Scientist: The target is a YCII-related domain-containing protein from Hyphomicrobiales: MPERSRFDMPHFLCKLRPPRTTFISDMTPDEVQLMRAHREYWTPRVETGAVVAMGPVADPAGGYGVAIIEAASEAALEAMQGADPVIAAGRGFAYENCRMLGIAVRPSQPLAPITSVSP

The starting design is a 92-residue minibinder: DPYVSAEEFVEILRDPDKAYEYISRLIEYLVGEGFTKSEVSEMLMFGFSMRIGDILEEYKEEYPEEYEELKENAEEFLKMARELIDEYFRRR

Here is the predicted structure of the unmutated complex.
């Protein structure tokens, strides 16, 4: 039974900085479709557990994306992020990553009460 | 619940009078909940953008001859939404 995956997986706080501070409020339709591709890229990784949590953040200085990502190394993280369509498109998005010193997460299993997801 | 169907949202995108009423109703709702201009702007523009992204992908696949016009309608909708938010908060 492989024991390494349970004890060797660092977590990273990842901030996705859009190309301008007004981005969330003034996306063009092409940018909207790019952000859809970005969401579709990461959604399966939420299901596998590689992404612990992700979502957009409202900030008076400009909205940005945030994710907590489990990866074997900084190199593995950067490879995963480089394949993100929003980075691959070369439109001025950038990731800023910090290694987390620890993490506590709630259980994701059905044994806990499940909050319904609103459409 | 003020949720609109995807079919209803496409009709809203195509009709400026419906768009005006829909956006205005949502602005009034969020302001009534106590959100600031910045919060209303980001919540609405993000939410509209997500719905528009889903709809445009569907049309690109299923109705390619209508896709470019709907994309233009979506751009006009997003512009109207930004303008209505600014106007609402300017009238105070």
């Amino acid at each position: 039974m492989p024991e390494r995956s349970r004890f060797d997986m660092p977590h990273f706080l990842c901030k996705l900085r859009p190309p301008r501070t007004t981005f969330i409020s003034d996306m063009t339709p092409d940018e909207v479709q790019l952000m859809r591709a970005h969401r579709e890229y990461w959604t399966p990784r939420v299901e596998t557990g590689a992404v612990v949590a992700m979502g957009p953040v409202a900030d008076p200085a400009g909205g940005y994306g945030v994710a907590i990502i489990e990866a074997a190394s900084e190199a593995a993280l950067e490879a995963m992020q480089g394949a993100d369509p929003v980075i691959a498109a070369g439109r001025g998005f950038a990731y800023e990553n910090c290694r987390m010193l620890g993490i506590a997460v709630r259980p994701s299993q059905p044994l806990a009460p499940i909050t319904s997801v609103s459409p | 619940d003020p949720y609109v169907s995807a079919e209803e949202f496409v009709e809203i995108l195509r009709d400026p009078d419906k768009a005006y009423e829909y956006i205005s109703r949502l602005i009034e709702y969020l302001v009534g909940e106590g959100f600031t201009k910045s919060e209303v702007s980001e919540m609405l523009m993000f939410g509209f953008s997500m719905r528009i992204g889903d709809i445009l992908e569907e049309y690109k696949e299923e109705y390619p001859e209508e896709y470019e016009e709907l994309k233009e309608n979506a751009e006009e909708f997003l512009k109207m939404a930004r303008e209505l938010i600014d106007e609402y908060f300017r009238r105070r």

What is the site like?

Colleague: The target offers hydrophobic Ile24, Met27, Met35 and Pro56, acidic Asp26, a loop from Ala58 to Gly63, and helical Arg36 and Arg39. The starting binder has no reliable placement there. All structures and binding effects here are computed from modelled interfaces, not measured.

Scientist: What does changing serine 49 to lysine, in the binder's third helix, do?

Colleague: Predicted affinity is far higher, making this the baseline. The binder now docks convincingly, with Lys49 lying against target Asp26 and Met27 and hydrogen-bonding to the Met27 backbone. Lysine's reach and positive charge plausibly suit this acidic spot.

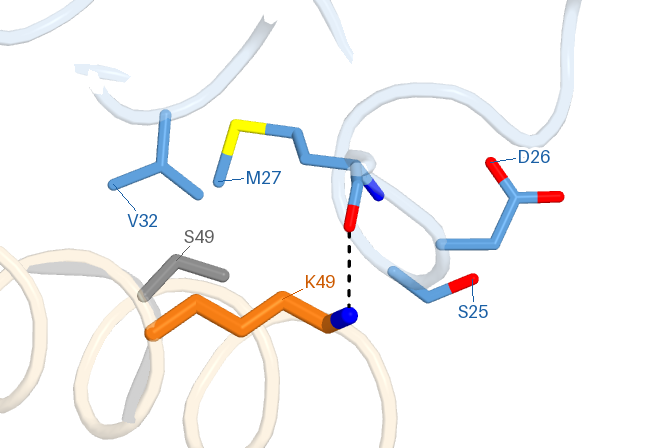
Serine 49 to lysine near target Asp26 and Met27, with the old side chain gray, the new one orange and target residues blue. In every panel, a dashed line is a polar contact in that particular model; the text counts only contacts that most of the models share.

Scientist: And glutamate 42 to glutamine, with glycine 47 to threonine?

Colleague: The variant ranks better, and both substitutions carry forward. Like the glutamate, Gln42 rests on target Ile24 and Ala58 and hydrogen-bonds to the backbone of Asp59 and Gly63. Neither residue at 47 makes lasting target contact. Removing a negative charge near Asp59 or steadying the helix could help, but unchanged contacts cannot say which.

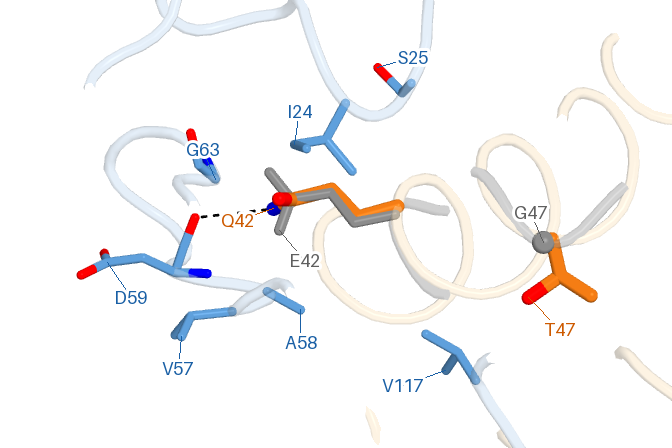
Glutamate 42 to glutamine and glycine 47 to threonine, with target Ile24, Ala58, Asp59 and Gly63.

Scientist: What about lysine 49 to glutamate?

Colleague: Predicted affinity decreases sharply. The pose that held Lys49 against target Asp26 and Met27 becomes uncertain, perhaps because glutamate repels Asp26 and cannot donate a hydrogen bond.

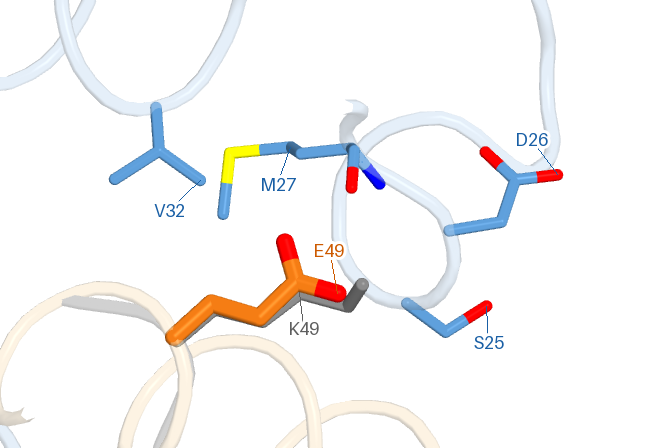
Lysine 49 to glutamate, overlaid on the baseline pose near target Asp26 and Met27.

Scientist: Glutamine 42 to isoleucine, plus lysine 49 to leucine?

Colleague: That ranks far worse, with no dependable docking. Neither hydrocarbon side chain can replace the hydrogen bonds to the target backbone, though their separate effects are unknown.

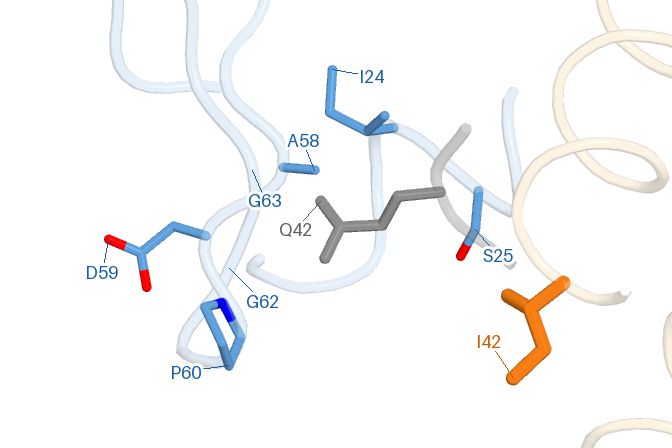
Glutamine 42 to isoleucine, overlaid on the baseline pose near target Ile24, Ala58 and Asp59.

Scientist: How about tyrosine 3 to phenylalanine, phenylalanine 46 to histidine and aspartate 54 to glutamate?

Colleague: Predicted affinity is much lower, and the placement is unresolved. In the baseline, loop residue Tyr3 has no consistent target contact, Phe46 covers target Ile24, Met27 and Pro56, and Asp54 forms salt bridges with Arg36 and Arg39. Either a more polar ring or a longer acid might disturb that fit.

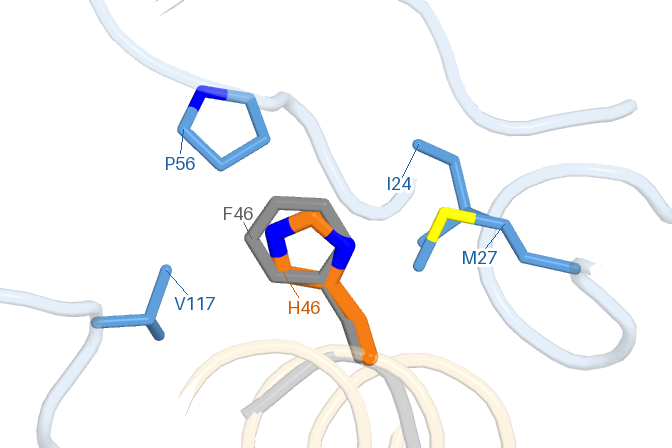
Phenylalanine 46 to histidine, overlaid on the baseline pose near target Ile24, Met27 and Pro56.

Scientist: Leucine 30 to isoleucine, with aspartate 54 to serine?

Colleague: The variant ranks far lower and has no settled pose. Serine lacks the charge to pair with the target's arginines, which is the likelier cause. Leu30, in the second helix, has no steady hold on the target but could matter to the fold.

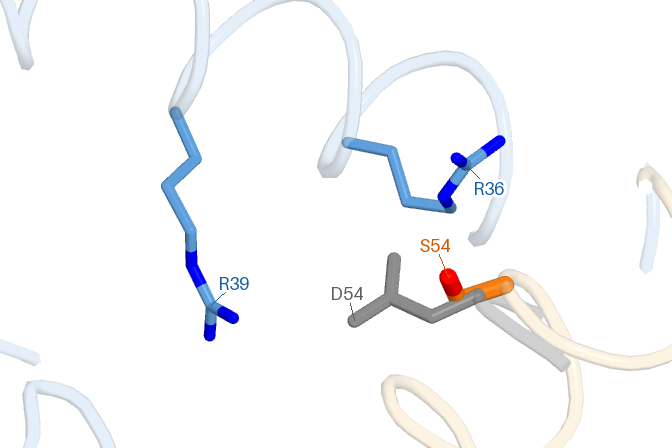
Aspartate 54 to serine, with target Arg36 and Arg39.

Scientist: What does phenylalanine 46 to tyrosine do alone?

Colleague: Predicted affinity is essentially unchanged, so the baseline stays. Both rings sit on target Ile24, Met27 and Pro56, and the hydroxyl brings no evident benefit.

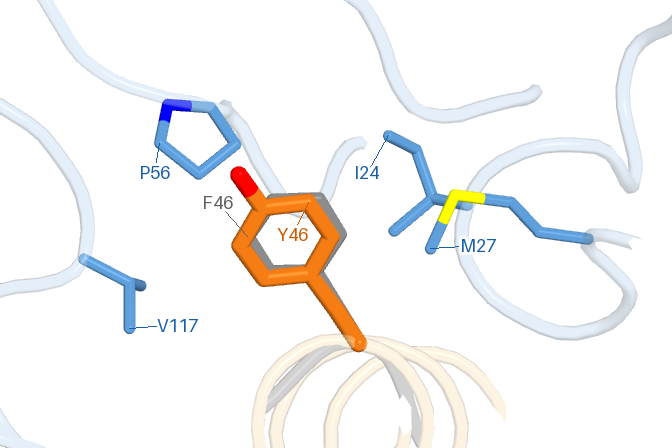
Phenylalanine 46 to tyrosine, with target Ile24, Met27 and Pro56.

Scientist: And glutamine 42 to glutamate, with lysine 49 to phenylalanine?

Colleague: It ranks much worse, without a credible pose. Glu42 has already proved compatible with modelled docking, so suspicion falls on Phe49, which offers neither a charge for target Asp26 nor a side-chain hydrogen bond for Met27.

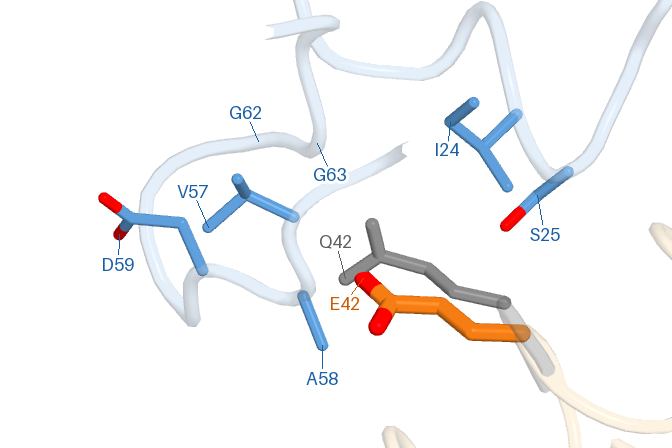
Glutamine 42 to glutamate, with target Ile24, Ala58, Asp59 and Gly63.

Scientist: Methionine 43 to phenylalanine, and phenylalanine 46 to tryptophan?

Colleague: The ranking is about the same, and neither is kept. Trp46 retains the phenylalanine's contacts and also reaches target Met35, while position 43 goes from grazing Ala58 to grazing Val117. The patch seems to accept a larger ring without obvious reward.

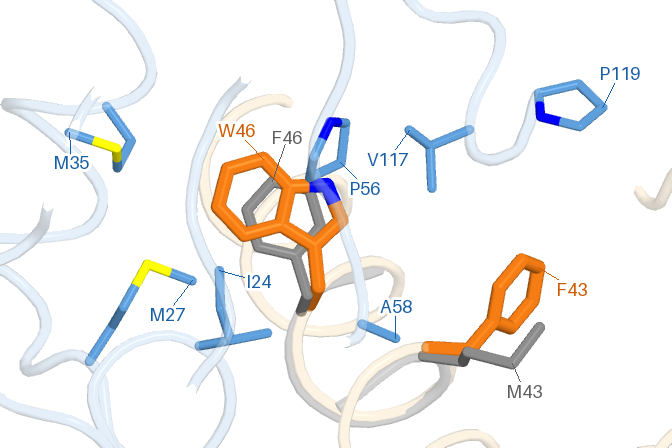
Phenylalanine 46 to tryptophan and methionine 43 to phenylalanine, with target Met27, Met35, Ala58 and Val117.

Scientist: What about glutamate 39 to valine, phenylalanine 46 to tyrosine and asparagine 73 to serine?

Colleague: Predicted affinity increases, and all three enter the baseline. Binder Glu39 only brushes target Ala58, whereas Val39 nestles against Pro60, a sensible nonpolar pairing. Tyr46 keeps the ring's contacts, and position 73, in the fourth helix, has no regular target contact either way. Since tyrosine alone is neutral, valine is the likeliest contributor, though it isn't isolated.

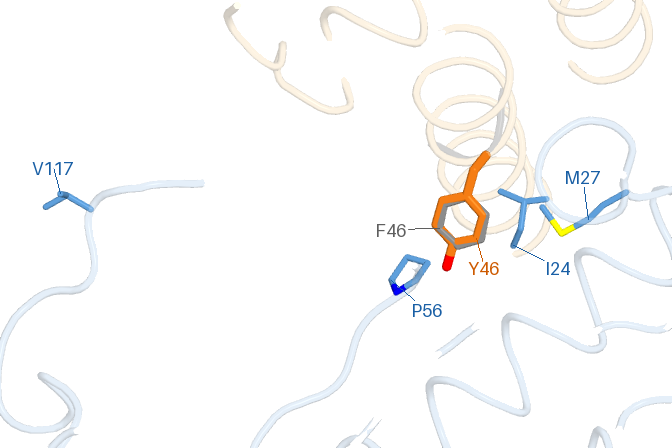
Phenylalanine 46 to tyrosine, with target Ile24, Met27 and Pro56.

Scientist: Glutamine 42 to glutamate, methionine 45 to leucine and tyrosine 46 to phenylalanine?

Colleague: This variant ranks lower. All three positions keep their partners, including target Ser25 for position 45. However, binder Ser38 loses its packing and backbone hydrogen bond with target Pro60. An acid near Asp59 might shift that edge, but leucine could also be responsible.

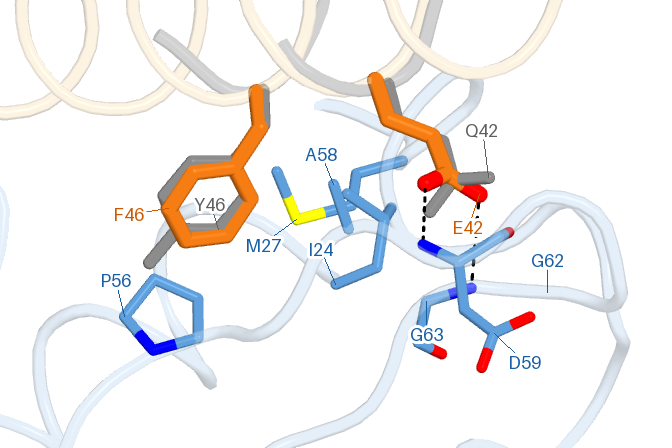
Glutamine 42 to glutamate and tyrosine 46 to phenylalanine, with target Ile24, Met27, Pro56 and Asp59.

Scientist: How does methionine 50 to tryptophan fare with aspartate 54 to glutamine?

Colleague: Predicted affinity decreases steeply, and the docking becomes doubtful. Flexible Met50 fits against target Met27, Met35 and Arg36, where tryptophan may be too bulky. Neutral glutamine also gives up the salt bridges, so either could be at fault.

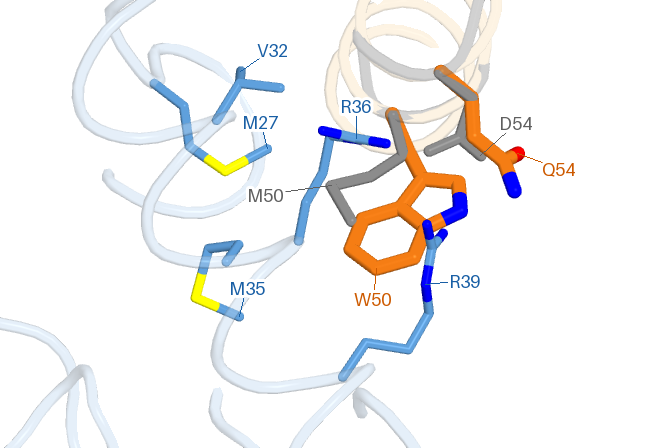
Methionine 50 to tryptophan and aspartate 54 to glutamine, overlaid on the baseline pose near target Met35, Arg36 and Arg39.

Scientist: Serine 41 to proline, methionine 50 to phenylalanine and aspartate 54 to glutamate?

Colleague: It ranks far worse, although a pose survives. Phe50 adds target Arg39 to methionine's contacts, but Glu54 merely skims Arg36, and the salt bridges are gone. Binder Ser38 loses its hydrogen bond, and Lys49 leaves target Asp26. Pro41, like the serine, hardly meets target Ser25, yet may distort the helix. Keeping the negative charge at 54 is not enough in this combination.

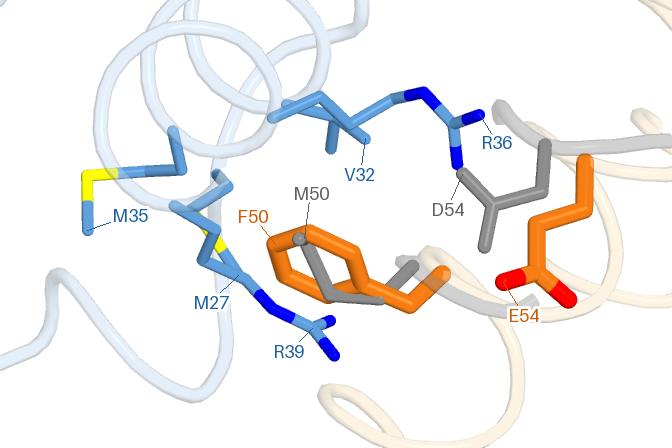
Methionine 50 to phenylalanine and aspartate 54 to glutamate, with target Met35, Arg36 and Arg39.

Scientist: What about glutamine 42 to tyrosine?

Colleague: Predicted affinity is far lower, with no clear placement. The large ring probably cannot fit where glutamine hydrogen-bonds to the target loop.

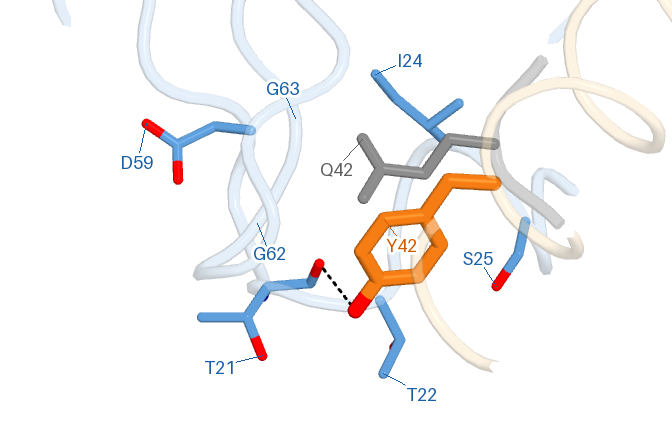
Glutamine 42 to tyrosine, with target Ile24, Asp59 and Gly63.

Scientist: And glutamine 42 to histidine?

Colleague: That ranks much lower. His42 still touches target Ile24 and Ala58 but loses the hydrogen bonds to Asp59 and Gly63. Binder Ser38 also loses its hydrogen bond to target Pro60, and Val39 its packing there. Polarity apparently needs the right geometry.

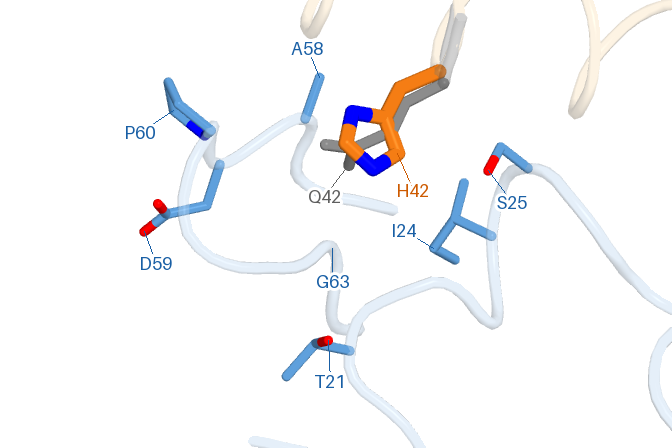
Glutamine 42 to histidine, with target Ile24, Ala58, Asp59 and Gly63.

Scientist: Valine 31 to alanine, in the second helix?

Colleague: Predicted affinity stays about level, and valine is retained. Neither residue engages the target consistently, which fits the lack of change.

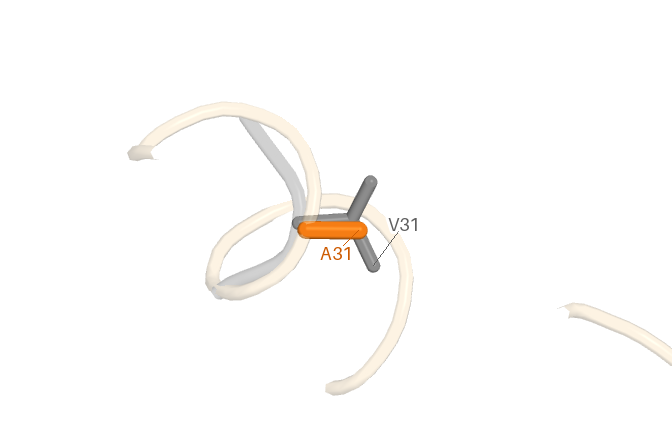
Valine 31 to alanine, with no target residue close enough to draw.

Scientist: Glutamine 42 to leucine?

Colleague: The variant ranks far worse. Leucine preserves the packing on target Ile24 and Ala58, but the backbone hydrogen bonds vanish, and binder Ser38 lets go of target Pro60. With size roughly matched, the missing polar tip is the probable explanation.

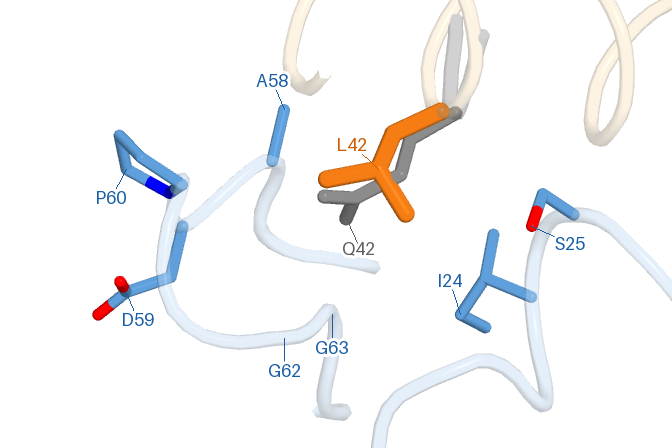
Glutamine 42 to leucine, with target Ile24, Ala58, Asp59 and Gly63.

Scientist: And methionine 50 to serine, with glycine 53 to isoleucine?

Colleague: Predicted affinity decreases greatly, and no trustworthy pose remains. Serine is probably too small to replace methionine against target Met27, Met35 and Arg36. Isoleucine may also crowd Val32, Gln33 and Arg36, which Gly53 just brushes. The effects cannot be separated.

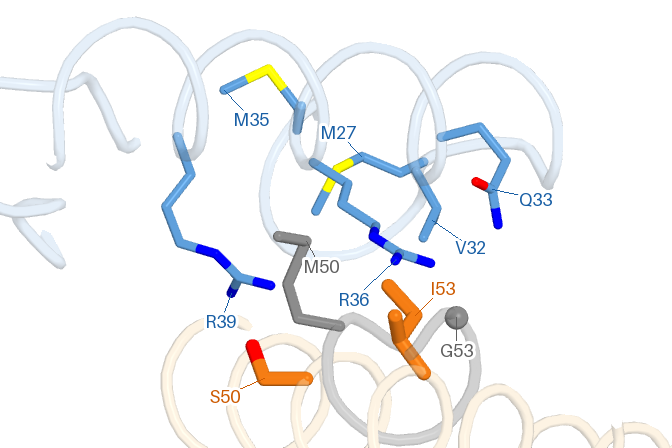
Methionine 50 to serine and glycine 53 to isoleucine, with target Met27, Val32, Gln33, Met35 and Arg36.

Scientist: Which design is best overall?

Colleague: The one carrying Val39, Gln42, Tyr46, Thr47, Lys49 and Ser73. It ranks far better than the start, with a confidently modelled interface: DPYVSAEEFVEILRDPDKAYEYISRLIEYLVGEGFTKSVVSQMLMYTFKMRIGDILEEYKEEYPEEYEELKESAEEFLKMARELIDEYFRRR

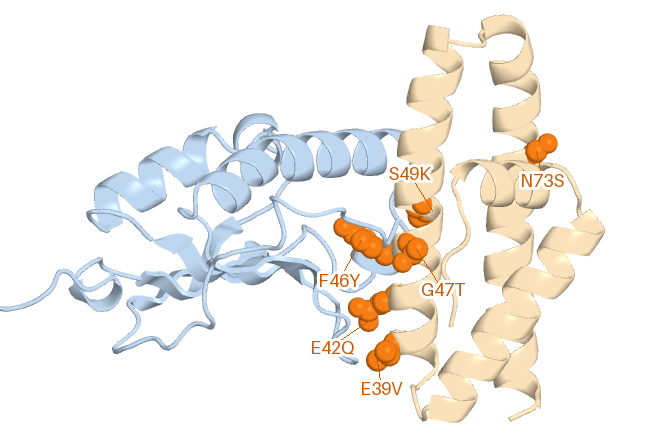
The final complex, with the target pale blue, the binder pale orange and side chains differing from the start as orange spheres.

Scientist: So what does this target want from a binder?

Colleague: The predictions favor one helix with polar anchors around a hydrophobic center. The clearest preferences are Lys49, beside target Asp26 and bonded to the Met27 backbone, and Gln42, bonded to the backbone of Asp59 and Gly63. Position 46 suits phenylalanine, tyrosine or tryptophan over target Ile24, Met27 and Pro56. Flexible Met50 against target Met27 and Met35, and short, acidic Asp54 against Arg36 and Arg39, look worth keeping, though neither is changed alone. At the edges, binder Ser38 and Val39 meet target Pro60, Met45 meets Ser25, and Glu57 meets Arg36.

The predictions disfavor an acid at 49 and rings or leucine at 42. More tentatively, they argue against hydrophobic residues at 49, bulk at 53 and proline within the helix. Extra packing does not appear to make up for lost hydrogen bonds or salt bridges.